User: A glutamate on one helix of my target, a phage integrase family protein from Haloquadratum walsbyi, sits among several loop residues of a nanobody binder.

Target: MNLQEHEIKDGFKLWLSEQEVTSLLDQAIHPKARIAFGLAARSGLRSHEITEVYPENIVDTDAGSMIRVEHGKGDKFRETPIPPELKTTIETAVEFREQGVNEPVILNTKGNSCSTRTLRNWLTETREKLADRGQDKYWNEMRLICMT

Starting nanobody: QVQLVESGGGLVQTGGSLRLSCAASGRSISDLNMGWFRQAPGKEREFVSSIFKVTGRTFYANSVKGRFTISRDNAKNTVYLQMNSLKAEDTAVYYCAAARGYIRDVPLEGQYDYWGQGTQVTVSS

This is the structural model for those sequences.
């Protein structure tokens, strides 16, 4: 994998191939991180958006399953597709957890609201894990802009 | 569109048991968060029980916890409410309800997308 070949488009850095995304998800430090990374890499959510997704924002439409992402306060929003396996993973997690469906999809390890700094820390820890296993310095230099 | 048809209501003595069924059509109940509500004469419709679409985790109003059991059979596309130790205050029209998504806060009738016509349950002494 090679960061120099990646493109930046609409504030979203395209630095990962399908195999690189799969490696990131497979090596996520815990299930909450895996879900957050999937929302970023597969559904295109930015870090502040990831921290504010609720189970009610996952909607079925005639065009398929979507995540409804709100643009600030009010009635404005955008919808982005969610892959079926990520949807099922999220739905299973929120249905089983003690906090239920009234809290955001992503909670920190203490069960409270997650900050964007926490997401970045999870990404850093996962990248360090990947760098140690793969000996690829590009993992250590990689940035996931949609989580910044 | 989703249609819900309740059945199994009737007259039963205090302490008795009754099993309600809700047959769904138009959509698999594996894609629906299903629930039961009831409405006694002169009262507002109130939550009774619900079951999550993916895991089947169940929830109950305090007034029925320990006496009622919600369950489902995805192959028959049907949800059930087993009602035991029935009391006079359980007398009501029981409604099956379904939501396509997850409902934040306490489940209220306005948050459900689909409703059955209801089935009467009457508990006599």
């Amino acid at each position: 994998m090679n960061l120099q070949e990646h493109e930046i488009k609409d504030g979203f850095k395209l630095w990962l191939s399908e195999q690189e995304v799969t490696s990131l998800l497979d090596q996520a430090i815990h299930p909450k991180a895996r879900i957050a990374f999937g929302l970023a890499a597969r559904s295109g959510l930015r870090s502040h958006e990831i921290t504010e997704v609720y189970p009610e924002n996952i909607v079925d439409t005639d065009a398929g399953s979507m995540i409804r992402v709100e643009h600030g306060k009010g009635d404005k929003f955008r919808e982005t597709p969610i892959p079926p396996e990520l949807k099922t993973t999220i739905e299973t997690a929120v249905e089983f957890r003690e906090q239920g469906v009234n809290e955001p999809v992503i909670l920190n390890t203490k069960g409270n609201s997650c900050s964007t700094r926490t997401l970045r820390n999870w990404l850093t820890e996962t990248r360090e894990k990947l760098a140690d296993r793969g000996q690829d310095k590009y993992w250590n230099e990689m940035r996931l802009i949609c989580m910044t | 569109q989703v249609q819900l048809v309740e059945s199994g209501g009737g007259l039963v003595q205090t302490g008795g048991s009754l099993r309600l069924s809700c047959a769904a059509s138009g959509r698999s109940i594996s894609d629906l968060n299903m629930g039961w509500f009831r409405q006694a004469p002169g009262k507002e419709r109130e939550f009774v029980s619900s079951i999550f679409k993916v895991t089947g985790r169940t929830f109950y109003a305090n007034s029925v916890k320990g006496r009622f059991t919600i369950s489902r059979d995805n192959a028959k596309n049907t949800v059930y409410l087993q009602m035991n130790s029935l009391k006079a205050e359980d007398t009501a029209v029981y409604y099956c309800a379904a939501a396509r998504g997850y409902i934040r806060d306490v489940p209220l009738e306005g948050q459900y997308d689909y409703w059955g016509q209801g089935t009467q349950v009457t508990v006599s002494s």

How do they meet?

Advisor: That glutamate is the target's E95, with both chains numbered sequentially rather than by an antibody scheme. The binder's F52, V54, T55 and R57 in CDR2 and Y102 in CDR3 surround it. Binder residues R27, K53 and R104 form salt bridges with the target's D60, E91 and E56, respectively. All structures and outcomes here are computed, not measured, so real binding may differ.

User: Should I expect D to N at position 105 of the binder to boost binding?

Advisor: No, expect a decline. In CDR3, D105 makes a backbone hydrogen bond to the target's N102. The neutral N105 instead bonds to the backbone of target R97 and E98 and touches Q99. The binder's Y102 loses its hydrogen bond to E95, which may outweigh the new contacts.

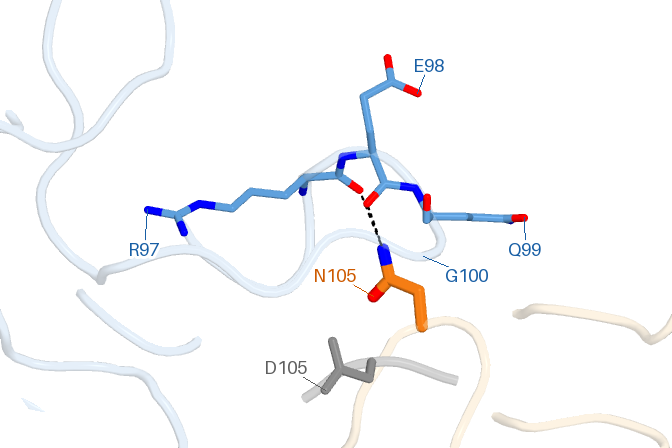
D to N at position 105, with the old side chain gray, the new one orange, and target R97, E98, Q99 and G100 blue. Each close-up shows one of several predicted models, with close polar atoms joined by dashes; some don't hold up in repeat predictions, and the text doesn't count them.

User: Does N to Y at position 33 reduce predicted binding?

Advisor: Yes, sharply. N33 in CDR1 only grazes the target's E95, and with tyrosine the binder has no reliable placement. The ring may be too bulky here.

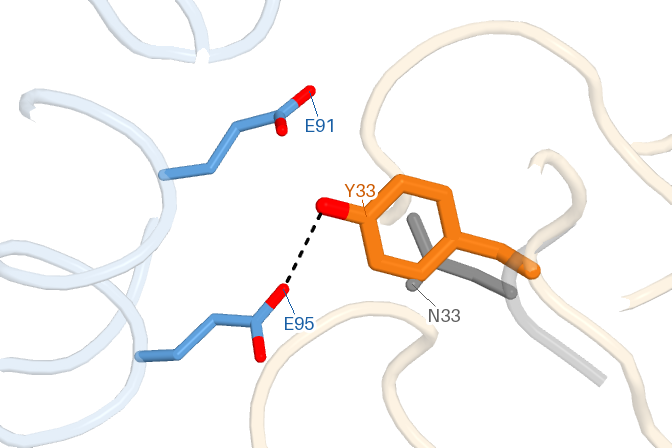
N to Y at position 33, with target E91 and E95.

User: Give a verdict on F to Y at position 52 with D to N at position 105: tighter, looser or the same?

Advisor: Much looser, by prediction. F52 rests against target E95 and V101, whereas Y52 keeps only E95. N105 again leaves target N102 for E98 and Q99. The binder also loses the bond from Y102 to E95 and the salt bridge from R27 to D60.

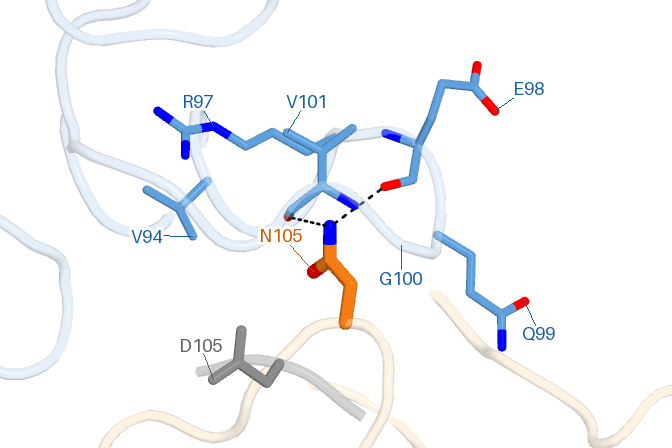
D to N at position 105, with target R97, E98, Q99 and V101.

User: Does F to Y at position 52 with Q to R at position 111 push affinity up or down?

Advisor: Up, in the model, and this mutant becomes the current lead. Y52 keeps the ring against target E95 and V101. Q111 in CDR3 has no lasting contact, while the positive R111 forms a salt bridge with target E56. The binder's R57 also gains a bond to the backbone of F96. Charge pairing may help, but the mutations arrive together, so neither earns sole credit.

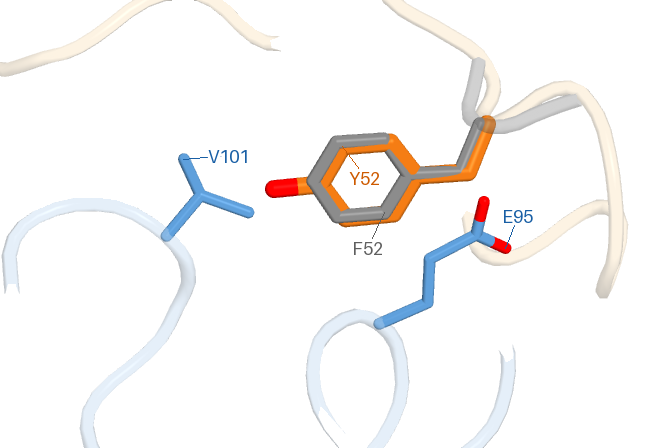
F to Y at position 52, with target E95 and V101.

User: Should I expect a boost from V to T at position 54 with G to L at position 56?

Advisor: No, expect a steep decline. V54 lies against target E91, T92 and E95, with a backbone bond to E95. The polar T54 keeps only E91, to which it hydrogen-bonds. L56 merely brushes E95, as glycine does. The lost helix contacts or the lost flexibility of glycine could be responsible.

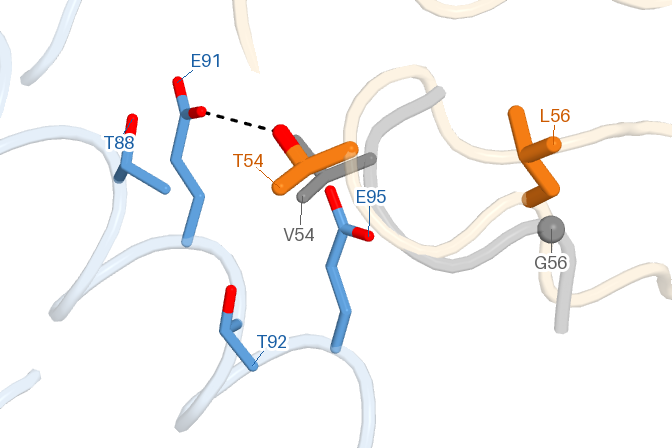
V to T at position 54 and G to L at position 56, with target E91, T92 and E95.

User: Does Y to F at position 52 with R to V at position 104 reduce predicted binding?

Advisor: Yes, greatly, and no dependable binding position emerges. Y52 touches target E95 and V101, while R104 lies along Y54, E56 and N102. Phenylalanine makes the same contacts in the starting design, so I suspect the short, uncharged valine, though this mutant cannot separate the two.

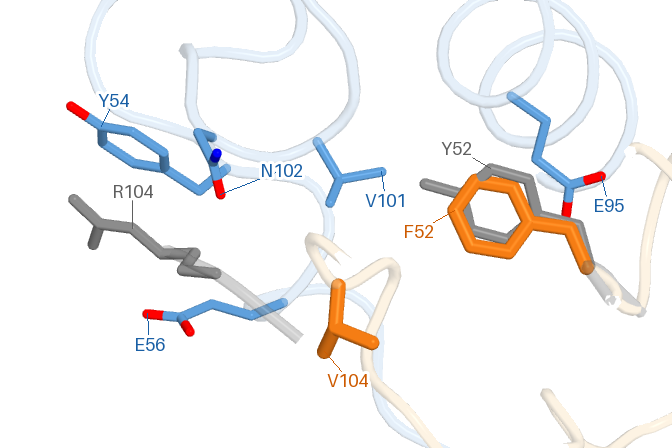
Y to F at position 52 and R to V at position 104, with target Y54, E56, E95, V101 and N102.

User: What is the verdict on Y to F at position 102?

Advisor: Far looser, the model predicts. Y102 nestles against target P55, E91, E95 and V101 and hydrogen-bonds to E95. Phenylalanine lacks only the hydroxyl, yet the binder can no longer be placed with confidence, which suggests that this bond matters.

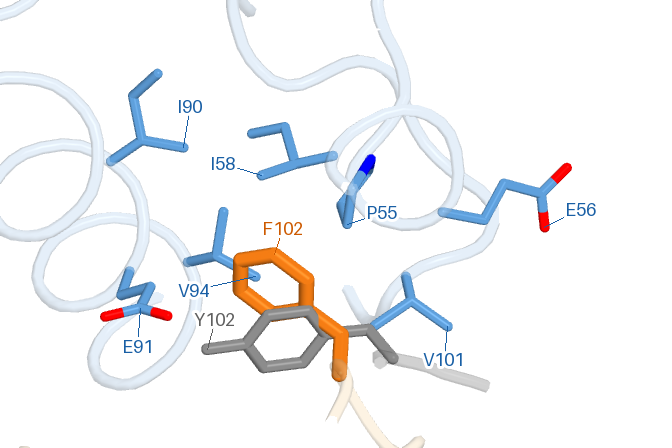
Y to F at position 102, with target P55, E91, V94 and V101.

User: I'd welcome your opinion on R to N at position 57 with D to N at position 105: affinity up or down?

Advisor: Down, as modelled. R57 bonds to the backbone of target E95 and F96. The shorter N57 keeps the E95 bond but only leans against F96, while N105 retains its contacts with target N102. Losing arginine's reach and charge is a plausible cause, though unproven in a double mutant.

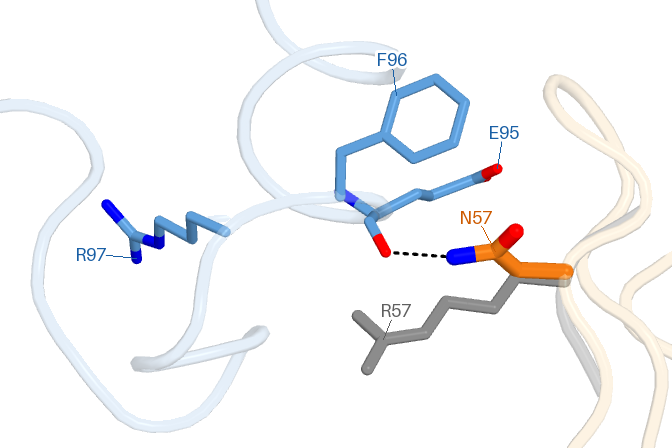
R to N at position 57, with target E95, F96 and R97.

User: Should I expect I to V at position 29 to boost binding?

Advisor: Yes, a boost is likely, and the mutation joins the current lead. Neither residue at this CDR1 position steadily touches the target, so contacts don't explain the gain.

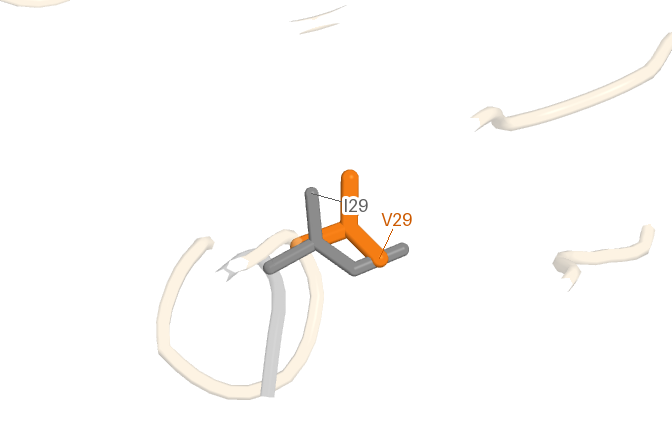
I to V at position 29, with no target residue near enough to draw.

User: Does Y to R at position 102 reduce predicted binding?

Advisor: Yes, severely, leaving the binder's position uncertain. Arginine could in principle pair with target E91 or E95, but it probably cannot replace a flat ring seated against P55 and V101.

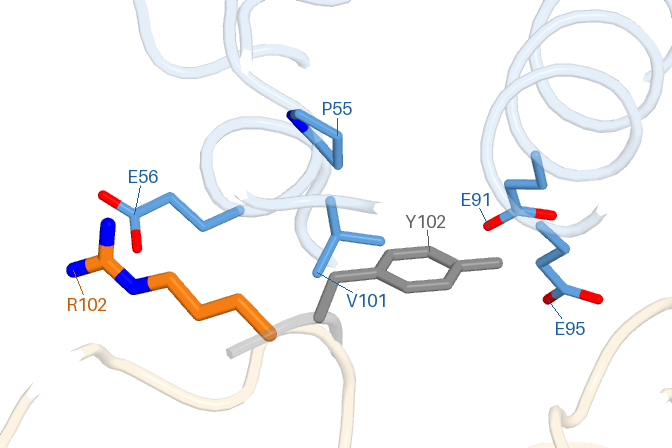
Y to R at position 102, with target P55, E91, E95 and V101.

User: Tighter, looser or the same for Y to P at position 52?

Advisor: Much looser, by prediction, with no settled complex. Proline removes the aromatic ring that covers target E95 and V101, and may also distort the start of CDR2.

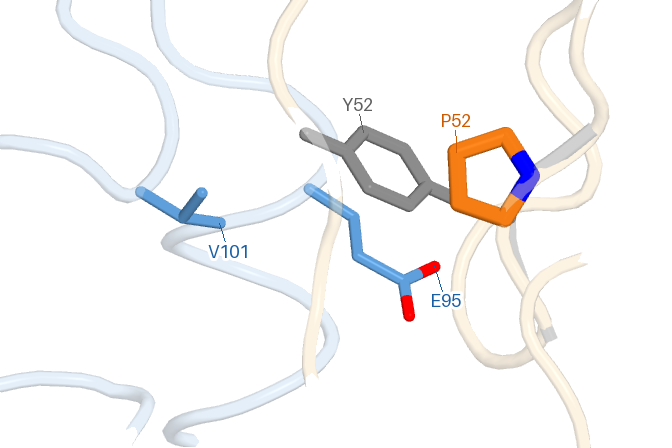
Y to P at position 52, with target E95 and V101.

User: Which way does Y to E at position 102 move affinity?

Advisor: Far down, in the model, and the binder has no trustworthy placement. Glutamate gives up the ring and would bring negative charge near target E91 and E95. With phenylalanine and arginine also faring badly, the site seems to need both ring and hydroxyl.

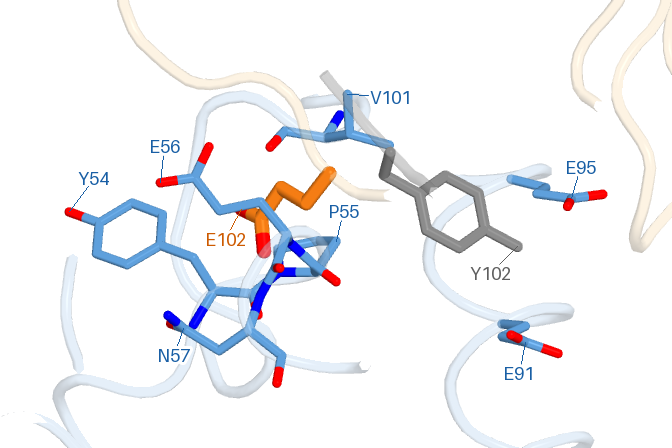
Y to E at position 102, with target P55, E56, E91, E95 and V101.

User: Should I expect Y to K at position 52 to boost binding?

Advisor: No, expect a large decline, with no reliable binding arrangement. Lysine's charge might seem to suit target E95, but its flexible chain is probably a poor substitute for a ring spanning E95 and V101.

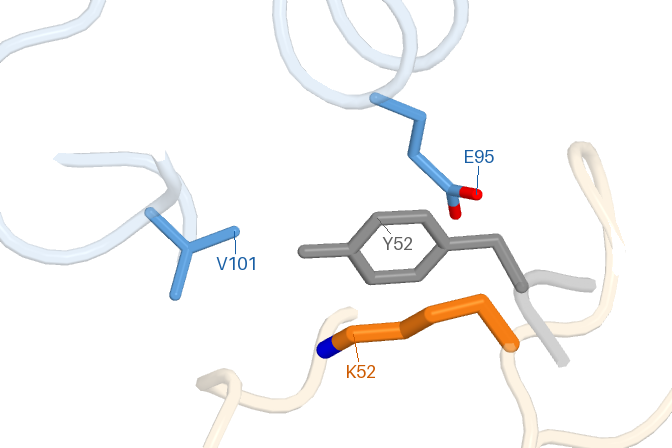
Y to K at position 52, with target E95 and V101.

User: Does T to S at position 55 reduce predicted binding?

Advisor: Yes, by a lot. Serine keeps threonine's hydrogen bonds to target E95 and its contact with F96, but no longer touches T92. The binder's R57 also loses its bond to F96. Threonine's methyl group probably fills space against the helix and steadies the loop.

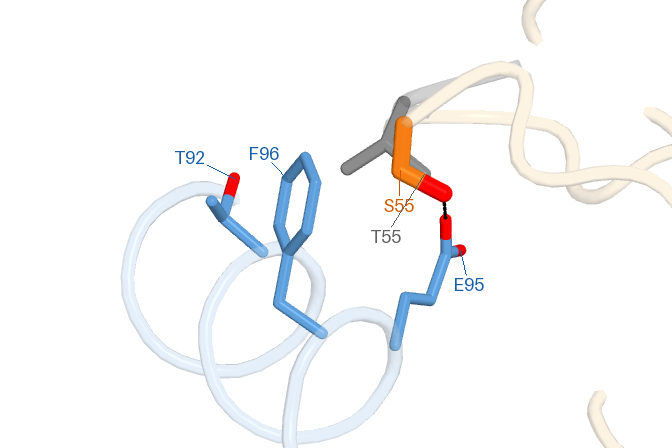
T to S at position 55, with target T92, E95 and F96.

User: What is the verdict on D to N at position 105 in the current lead?

Advisor: Tighter, the model predicts, so it is carried forward. N105 keeps the backbone bond to target N102, and this time the binder's Y102 stays bonded to E95. Removing a negative charge may suit this acidic surface, but the same mutation hurts the starting design, so any benefit seems to depend on the other residues present.

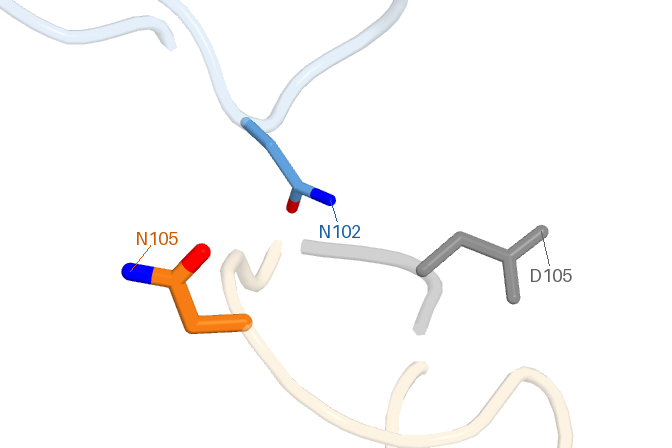
D to N at position 105, with target N102.

User: Does R to Q at position 111 push affinity up or down?

Advisor: Far down, by prediction. R111 now only skims target V101 and N102, and Q111 makes no lasting contact. Yet N105 picks up bonds to the backbone of target R97 and E98, while the binder's V54 and Y102 lose their bonds to E95. Arginine may therefore help hold CDR3 in register, which could explain the mixed results at position 105.

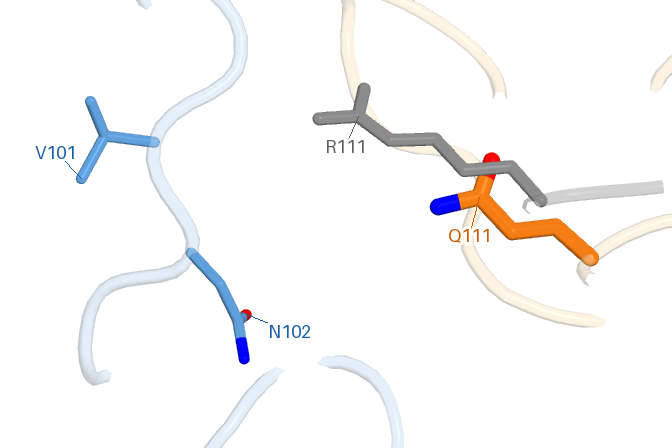
R to Q at position 111, with target V101 and N102.

User: Which design is best overall?

Advisor: The one with I to V at position 29, F to Y at position 52, D to N at position 105 and Q to R at position 111. It is predicted to bind far better than the start, with a confidently modelled interface.

Final nanobody: QVQLVESGGGLVQTGGSLRLSCAASGRSVSDLNMGWFRQAPGKEREFVSSIYKVTGRTFYANSVKGRFTISRDNAKNTVYLQMNSLKAEDTAVYYCAAARGYIRNVPLEGRYDYWGQGTQVTVSS

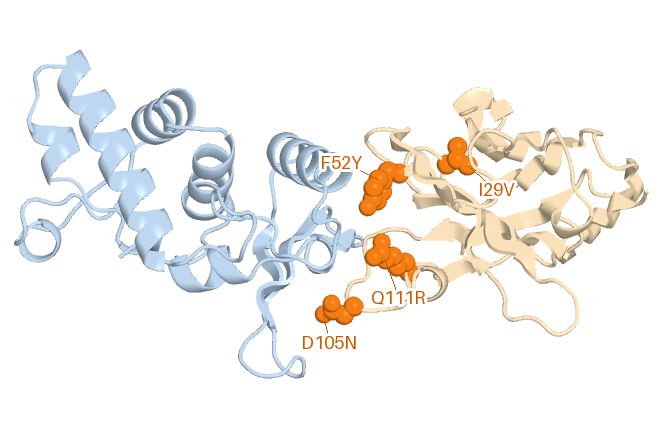
The final complex, with the target pale blue, the binder pale orange and the changed side chains as orange spheres.

User: What does this target want from a binder?

Advisor: The predictions favor a close fit around the target's E95. On the binder, that means tyrosine at 102 for its ring and hydroxyl, an aromatic ring at 52, and threonine at 55 for its hydrogen bonding and methyl group. Valine at 54, glycine at 56, and arginine at 57 and 104 look worth keeping, though the evidence comes from double mutants. R27, K53 and R104 supply positive partners for the target's D60, E91 and E56.

The predictions also favor valine at 29 and arginine at 111, with asparagine at 105 only in that setting. They argue against a bulky ring at 33, serine at 55, and trading the rings at 52 or 102 for charged side chains, even positive ones beside the target's glutamates.